Antibody Fv variants against steroid delta-isomerase

The target, bacterial steroid delta-isomerase: MPTHDQMVAAVHGYVNAFANNDPAAVAALFAPDATVEDPIGSPQHKGHDAILAFYTESMKTGAKLTLEGPIRTAGDYAAFAFSVSLAFKDTARIDVIDTFRFNEDGKVVEMRAYFGPNNMQGM

The starting Fv, with heavy (HC) and light (LC) chains each numbered sequentially: VH: QVQLVQSGAEVKKPGASVKVSCKGSGYIDIELVEHWVRQAPGQRLEWIGEIYPALGVTRYNQKFKGRVTLTVDISASTAYMELSSLRSEDTAVYYCARNDTETAVASIWGQGTLVTVSS VL: DVVMTQSPLSLPVTPGEPASISCRSSQSLLVRGSYSMLNWYLQKPGQSPQLLIYGASLRASGVPDRFSGSGSGTDFTLKISRVEAEDVGVYYCMQILDYQSTFGQGTKVEIK

Modelled complex:
Amino acid sequence: MPTHDQMVAAVHGYVNAFANNDPAAVAALFAPDATVEDPIGSPQHKGHDAILAFYTESMKTGAKLTLEGPIRTAGDYAAFAFSVSLAFKDTARIDVIDTFRFNEDGKVVEMRAYFGPNNMQGM
Amino acid sequence: QVQLVQSGAEVKKPGASVKVSCKGSGYIDIELVEHWVRQAPGQRLEWIGEIYPALGVTRYNQKFKGRVTLTVDISASTAYMELSSLRSEDTAVYYCARNDTETAVASIWGQGTLVTVSS
Amino acid sequence: DVVMTQSPLSLPVTPGEPASISCRSSQSLLVRGSYSMLNWYLQKPGQSPQLLIYGASLRASGVPDRFSGSGSGTDFTLKISRVEAEDVGVYYCMQILDYQSTFGQGTKVEIK
């Protein structure tokens, strides 16, 4: 059973990996057969290689994440709100909520991101 | 229904300036980006710049930086583009465009203003 | 600067047949790895541009479902499943990721 502190540490690890432009650090948070759906409704990225490729591409914009409020946990889930800034378009802001579901080893098995055009500004 | 209405056609001599207005009818949201785009005869669309009134930020196409100024008069629901030191190559139709909240991109366009630069 | 390249530049079509327009970006337009900062506009003869597609694949309000956008990152396609006479005009792709937004050259669609 993942603890609250383990789940919060994973969320900070996720945010810090973007700050450091380190997609391998993001991929290391995930279980080998994990899925990423970002945003919700888009095709899933399944497994280590696909997840690494996705975050490698995602970080090319110079994206930085800023947590907005506290990280919520319940059972084996974490949910957290953050904003995204882009190095190439400094007026832009994207407001996102992510959810992580964890396995008993504290690895992320499922990530979902919630945002759409109504959550974008400064474009 | 929101509409953008631009000022009328202008004829200018080289070296002069032109100021094109773009008035929003109905709703104006200062948290939305205002764009300016031009099209010379037979040419592609060309982005001139944008203004984001809520942040007081302007961005210009580097080609025009130093000659173009974008402003907004919020109380009049009107945006302005001023282009100075006009050249014959500046002859074009000038469009304003505004983001909407549904798409978050430029989706509402003015009718265009022809600016002709000739001696 | 981000260079947007369209092909073909001229596309004569027969009404009722499909049409396809390609747009390539000199760099990736992805944000968050899955959202592409790419729009498609149609400029009908004598008119202002009108938005057709945003986010590479999302149809703007009031755009008929015969228009669809696809692609991600650097390669994008606009498709018209069955061209109608009212679809004539010049189609532009536009990137909005970089500080300086740029348009493709345009693809002129006309009835054969």
């Amino acid at each position: 059973m993942p603890t609250h502190d383990q789940m919060v540490a994973a969320v900070h690890g996720y945010v810090n990996a973007f700050a450091n432009n380190d997609p391998a650090a993001v991929a290391a948070l995930f279980a080998p057969d994990a899925t990423v759906e970002d945003p919700i409704g888009s095709p899933q990225h399944k497994g280590h290689d696909a997840i690494l490729a996705f975050y490698t591409e995602s970080m090319k914009t110079g994206a930085k994440l800023t947590l907005e409020g506290p990280i919520r946990t319940a059972g084996d889930y974490a949910a957290f709100a953050f904003s995204v800034s882009l190095a190439f378009k400094d007026t832009a802001r994207i407001d996102v909520i992510d959810t992580f579901r964890f396995n008993e080893d504290g690895k992320v098995v499922e990530m979902r991101a919630y945002f759409g055009p109504n959550n974008m500004q400064g474009m | 229904q929101v509409q953008l209405v631009q000022s009328g056609a202008e004829v200018k001599k080289p070296g002069a300036s032109v100021k094109v207005s773009c008035k929003g009818s109905g709703y104006i949201d200062i948290e939305l980006v205002e764009h300016w785009v031009r099209q010379a005869p037979g040419q592609r669309l060309e982005w001139i710049g944008e203004i984001y009134p809520a942040l007081g930020v302007t961005r210009y196409n580097q080609k025009f930086k130093g000659r173009v100024t974008l402003t907004v008069d919020i109380s009049a629901s009107t945006a302005y583009m001023e282009l100075s030191s006009l050249r014959s190559e500046d002859t074009a139709v000038y469009y304003c465009a505004r983001n909407d909240t549904e798409t978050a991109v430029a989706s509402i366009w003015g009718q265009g203003t022809l600016v002709t630069v000739s001696s | 600067d981000v260079v947007m390249t369209q092909s073909p530049l001229s596309l004569p079509v027969t009404p009722g047949e499909p049409a396809s327009i390609s747009c390539r970006s000199s760099q990736s337009l992805l944000v968050r790895g899955s959202y592409s900062m790419l729009n498609w506009y149609l400029q009908k003869p004598g008119q202002s541009p009108q938005l057709l597609i945003y986010g590479a694949s999302l149809r703007a309000s009031g755009v008929p479902d015969r228009f669809s956008g696809s692609g991600s990152g650097t390669d994008f396609t606009l498709k018209i499943s069955r061209v109608e006479a009212e679809d004539v005009g010049v189609y532009y792709c536009m990137q909005i990721l970089d500080y300086q937004s740029t348009f493709g050259q345009g693809t002129k669609v006309e009835i054969k």

All structures and changes in binding are computed predictions, and none has been checked by experiment.

Trial 1. Problem: The start, our first reference, has no reliable pose from which to read contacts. What does HC Y52Q + LC G33S do? Solution: Predicted binding is reduced, so the reference stays. The variant also lacks a reliable pose, leaving the result unexplained.

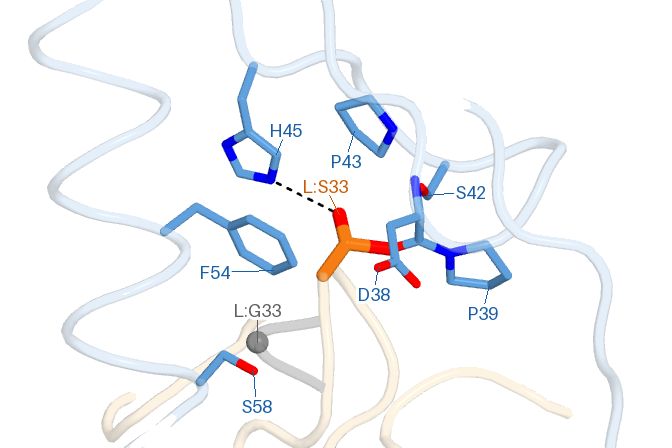
LC G33S with target Asp38, Phe54 and Ser58; close-ups show old side chains in gray, new ones in orange and target residues in blue. Each close-up shows one of several predicted models, with close polar atoms joined by dashes; a bond that most other predictions lack is treated as absent in the text.

Trial 2. Problem: Still without contacts to go on, how does HC E31D + LC R32L fare? Solution: It ranks far higher and becomes the reference. LC Leu32, in CDR-L1, nestles against target Val84, Ile94 and Phe115, while HC Asp31 makes no consistent contact. This hydrophobic patch probably suits leucine better than charged arginine, though neither swap is tested alone.

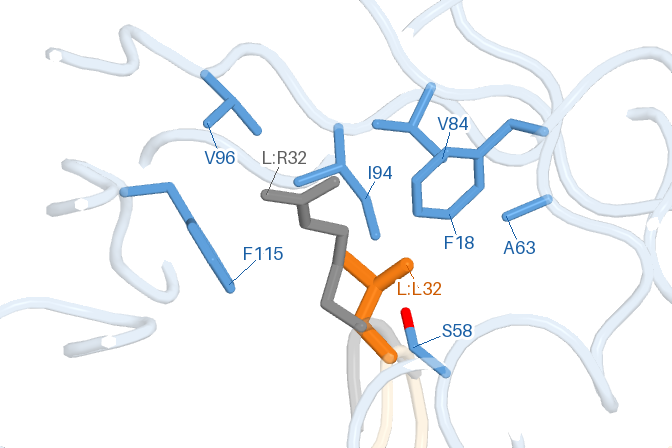
LC R32L with target Val84, Ile94 and Phe115.

Trial 3. Problem: LC Val31 grazes target Thr61, Leu86, Ile94 and Met123, and LC Leu97 rests on target Phe88. What follows from LC V31A + L97W? Solution: Predicted binding is essentially unchanged, and the reference stays. LC Trp97 still covers target Phe88, while LC Ala31 brushes target Ser58 and Thr61. Contacts gained and lost elsewhere may balance out.

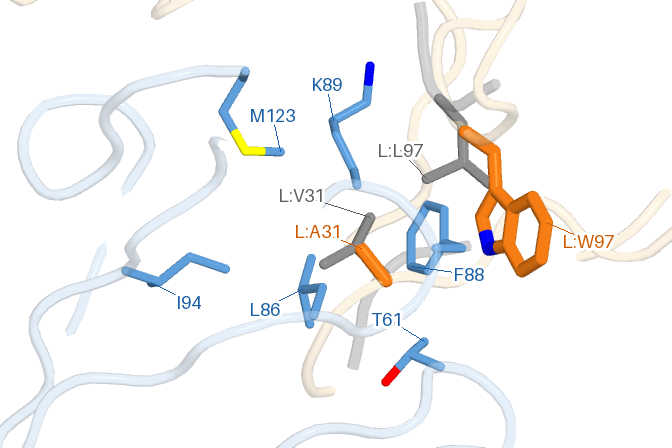
LC V31A + L97W with target Thr61, Phe88 and Ile94.

Trial 4. Problem: HC Leu55 lies against target Thr91, and LC Ser34 hydrogen-bonds to the backbone of target Asp38. What about HC L55E + LC S34G? Solution: The calculation disfavors the pair. HC Glu55 only skims target Thr91, and LC Gly34 lacks the hydroxyl for that bond. Either loss could be responsible.

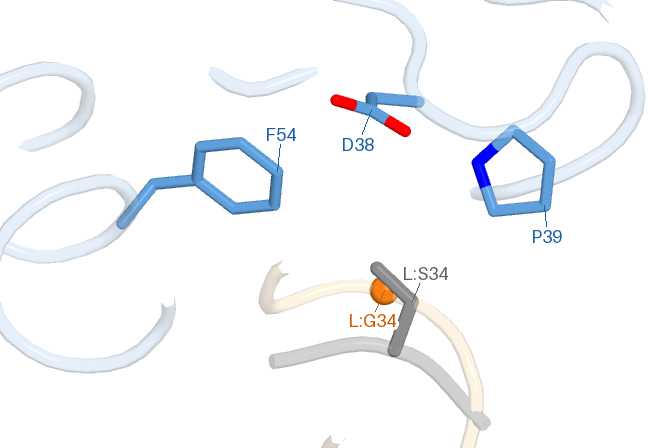
LC S34G with target Asp38, Pro39 and Phe54.

Trial 5. Problem: In CDR-L1, Gly33 lightly contacts target Phe54, Glu57 and Ser58, while Tyr35 leans on target Pro117 and Met120. How does LC G33P + Y35F compare? Solution: Predicted binding is much weaker, with no dependable pose. Proline may distort the loop beside the target helix, but its effect cannot be separated from losing the tyrosine hydroxyl.

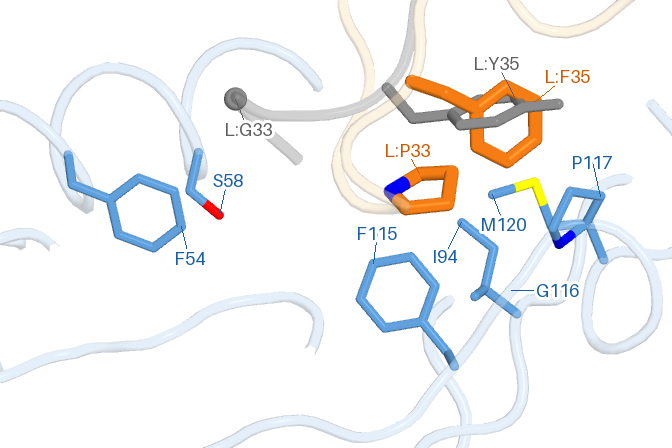
LC G33P + Y35F overlaid on the reference's pose, with target Phe54, Ser58, Pro117 and Met120.

Trial 6. Problem: What if LC Y35L alone replaces the ring lying on target Pro117 and Met120? Solution: The variant ranks lower. LC Leu35 contacts target Phe115 and Met120 but gives up Pro117, and LC Leu97 picks up target Thr61. Aromatic rings stack well on proline, which may explain the preference for tyrosine.

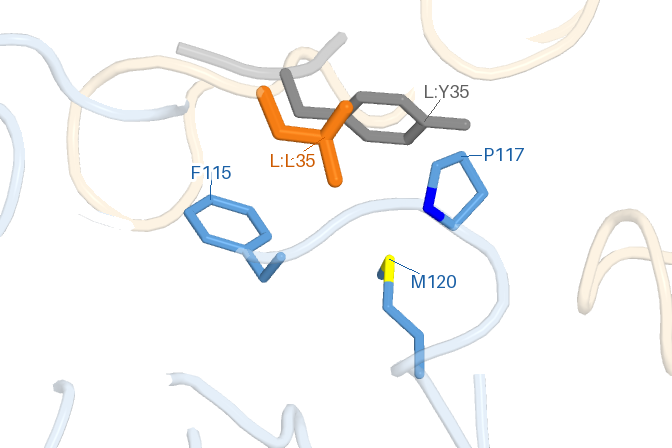
LC Y35L with target Phe115, Pro117 and Met120.

Trial 7. Problem: HC Arg59 hydrogen-bonds to target Thr91 and presses against the like-charged target Lys89, while LC Ser28 grazes target Glu57. What does HC R59L + LC S28D bring? Solution: It is predicted to be severely damaging, and no reliable pose emerges. Losing the arginine's contacts could matter, as could repulsion between LC Asp28 and target Glu57.

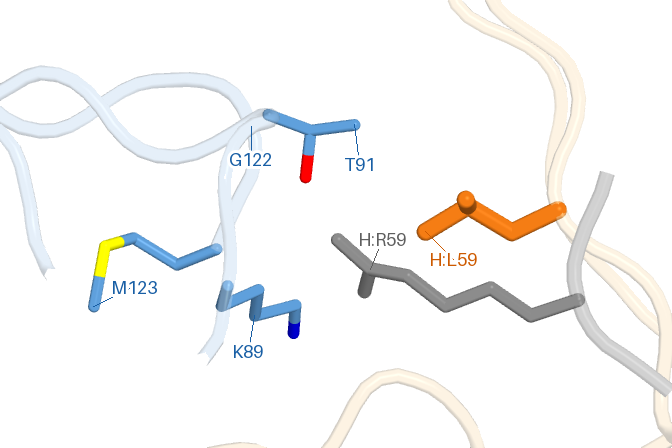
HC R59L with target Lys89 and Thr91.

Trial 8. Problem: How does HC R59V fare alone, removing the same CDR-H2 arginine from target Lys89 and Thr91? Solution: It is predicted to be tolerated, ranking about level, and is not kept. HC Val59 has no lasting contact and LC Ser34 loses its bond to target Asp38, but new hydrogen bonds from LC Tyr99 to target Asp90 may compensate. Arginine thus looks dispensable, casting suspicion on LC S28D in trial 7, although leucine and valine may behave differently.

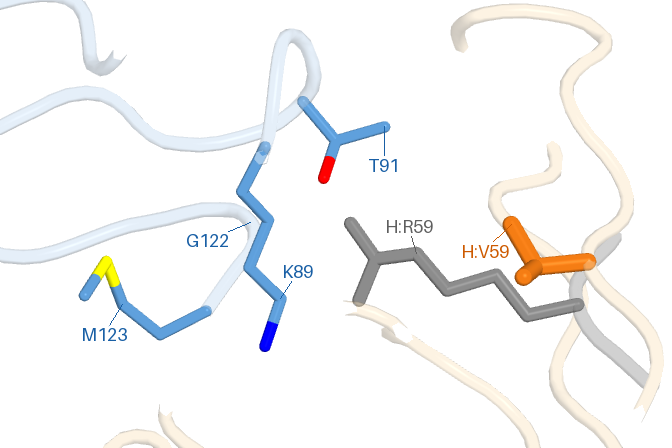
HC R59V with target Lys89 and Thr91.

Trial 9. Problem: LC Asp98, in CDR-L3, just reaches target Lys89. What does LC D98W change? Solution: Predicted binding stays about the same, and the reference stands. The indole meets target Thr61 and Phe88, and HC Glu50 forms a salt bridge with target Lys89, among other gains. HC Arg59 loses its hydrogen bond to target Thr91, perhaps offsetting them.

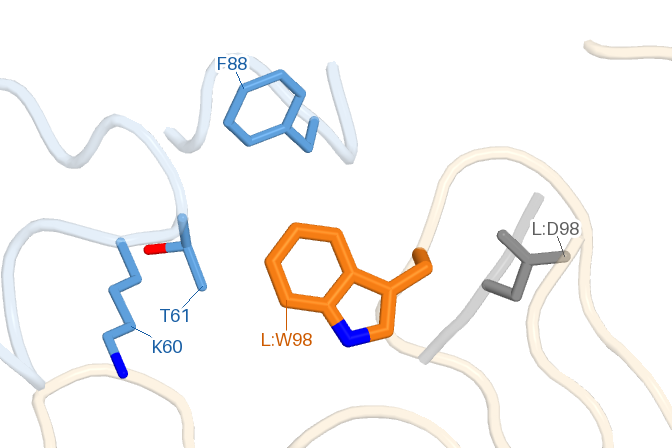
LC D98W with target Lys60, Thr61 and Phe88.

Trial 10. Problem: HC Glu102, in CDR-H3, brushes target Pro117 and Asn118, and LC Gly33 skims target Phe54, Glu57 and Ser58. How does HC E102H + LC G33Y rank? Solution: It ranks far lower, without a trustworthy pose. Tyrosine may be too bulky beside the target helix, though the HC swap could contribute.

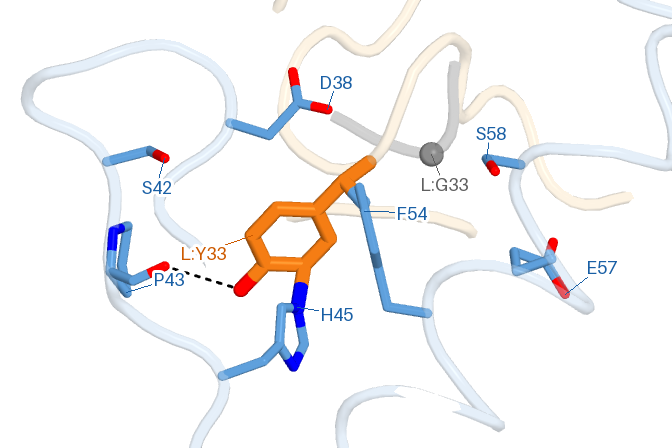
LC G33Y with target Phe54, Glu57 and Ser58.

Trial 11. Problem: HC Thr103 makes slight contact with target Pro117, and LC Gly33 borders the same helix. What comes of HC T103Y + LC G33K? Solution: Predicted binding is sharply reduced, and the pose is uncertain. Contacts offer no explanation, but a need for glycine's small size or backbone freedom would fit the serine, proline and tyrosine variants too.

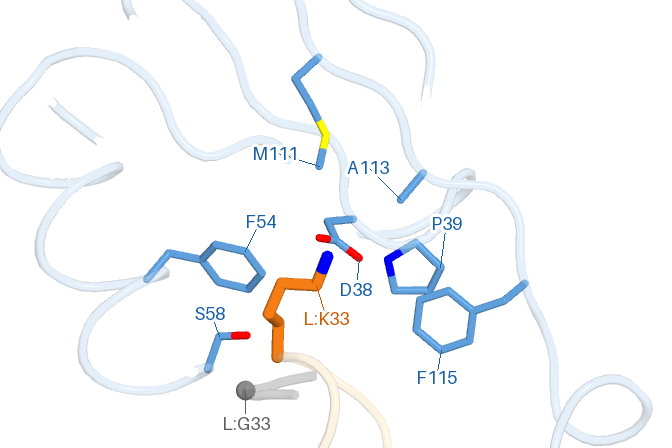
LC G33K overlaid on the reference's pose, with target Asp38, Phe54 and Phe115.

Trial 12. Problem: LC Leu32 sits against target Val84, Ile94 and Phe115, and the backbone of LC Ile96 hydrogen-bonds to target Lys89. What is the effect of LC L32I + I96N? Solution: Predicted binding is improved, and both swaps enter the reference. Those contacts persist, and LC Asn96 adds a hydrogen bond to the backbone of target Met123. HC Val33 and Ala104 now meet target Met123 and Pro117, respectively, and LC Ser34 gains a backbone bond to target Asp38. The interface may settle more snugly, through either swap or both.

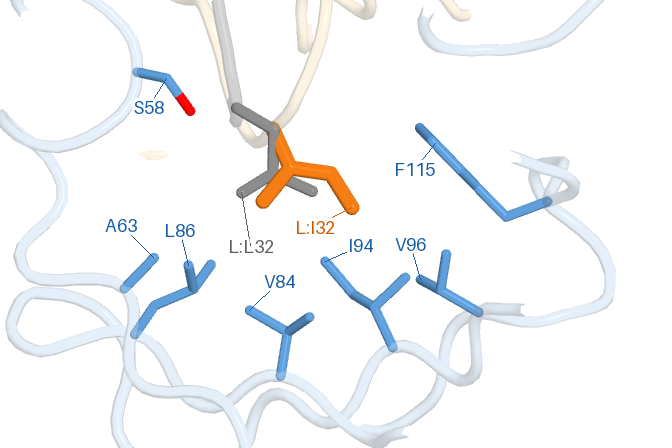
LC L32I with target Val84, Ile94 and Phe115.

Trial 13. Problem: LC Tyr99, in CDR-L3, has only glancing contact with target Phe88. How does LC Y99L do? Solution: The calculation favors it, making it the reference. LC Leu99 fits against target Phe88 and Lys89, and the LC Leu97 backbone bonds to that lysine. The smaller side chain probably seats better on this target loop, outweighing the contacts that HC Val33 and LC Asn96 lose with target Met123.

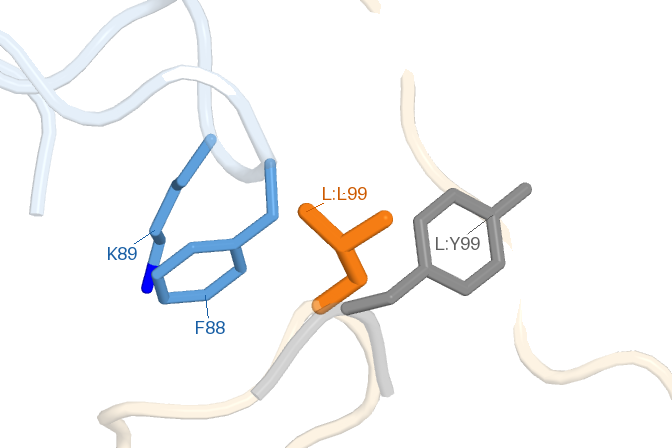
LC Y99L with target Phe88 and Lys89.

Trial 14. Problem: LC Gly33 now grazes target Asp38, Phe54 and Ser58, while LC Tyr35 covers target Phe115, Pro117 and Met120. What happens with LC G33D + Y35E? Solution: The pair is strongly disfavored by the calculation. The pose changes, leaving LC Asp33 without a stable partner and LC Glu35 near the like-charged target Asp90. Acidic side chains probably suit the original, largely nonpolar site poorly.

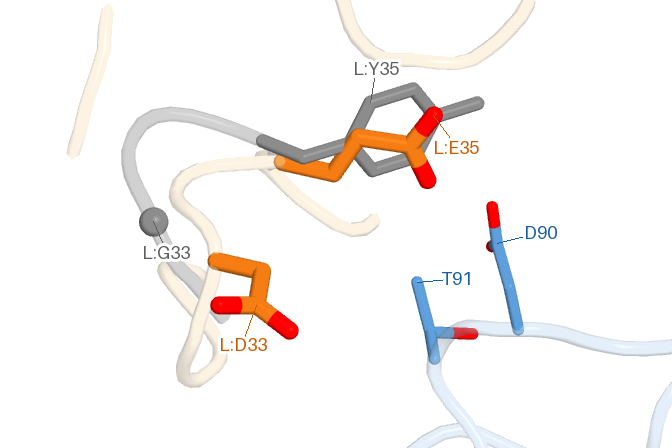
LC G33D + Y35E with target Asp90 and Thr91, the reference overlaid on the variant's pose.

The best design overall comes from trial 13. It carries HC E31D and LC R32I + I96N + Y99L, and ranks far above the start with a confidently predicted interface.

Its sequence: VH: QVQLVQSGAEVKKPGASVKVSCKGSGYIDIDLVEHWVRQAPGQRLEWIGEIYPALGVTRYNQKFKGRVTLTVDISASTAYMELSSLRSEDTAVYYCARNDTETAVASIWGQGTLVTVSS VL: DVVMTQSPLSLPVTPGEPASISCRSSQSLLVIGSYSMLNWYLQKPGQSPQLLIYGASLRASGVPDRFSGSGSGTDFTLKISRVEAEDVGVYYCMQNLDLQSTFGQGTKVEIK

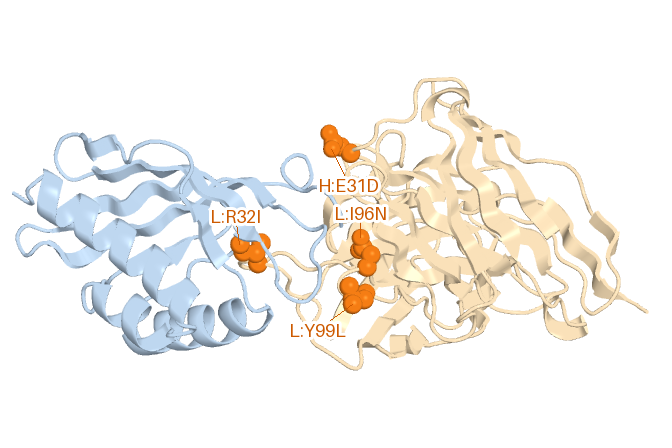
The final complex, with the target pale blue, the binder pale orange and side chains differing from the start as orange spheres.

What does this target want from a binder? The predictions favor a branched hydrophobic residue at LC 32 against target Val84, Ile94 and Phe115, and tyrosine at LC 35 across target Phe115, Pro117 and Met120. In CDR-L3, they favor leucine at LC 99 and accept leucine or tryptophan at LC 97 beside target Phe88, with backbone hydrogen bonds to target Lys89. In the final model, LC Ser28 and Ser34 hydrogen-bond to target Glu57 and Asp38, respectively, while HC Tyr52, Leu55 and Val57 gather around target Thr91. HC 59 and LC 98 allow some variation.

The predictions argue against leucine at LC 35. They also suggest keeping LC Gly33 and Ser34, and avoiding arginine at LC 32 and acids at LC 28, LC 35 and HC 55, although these lessons all rest on paired swaps.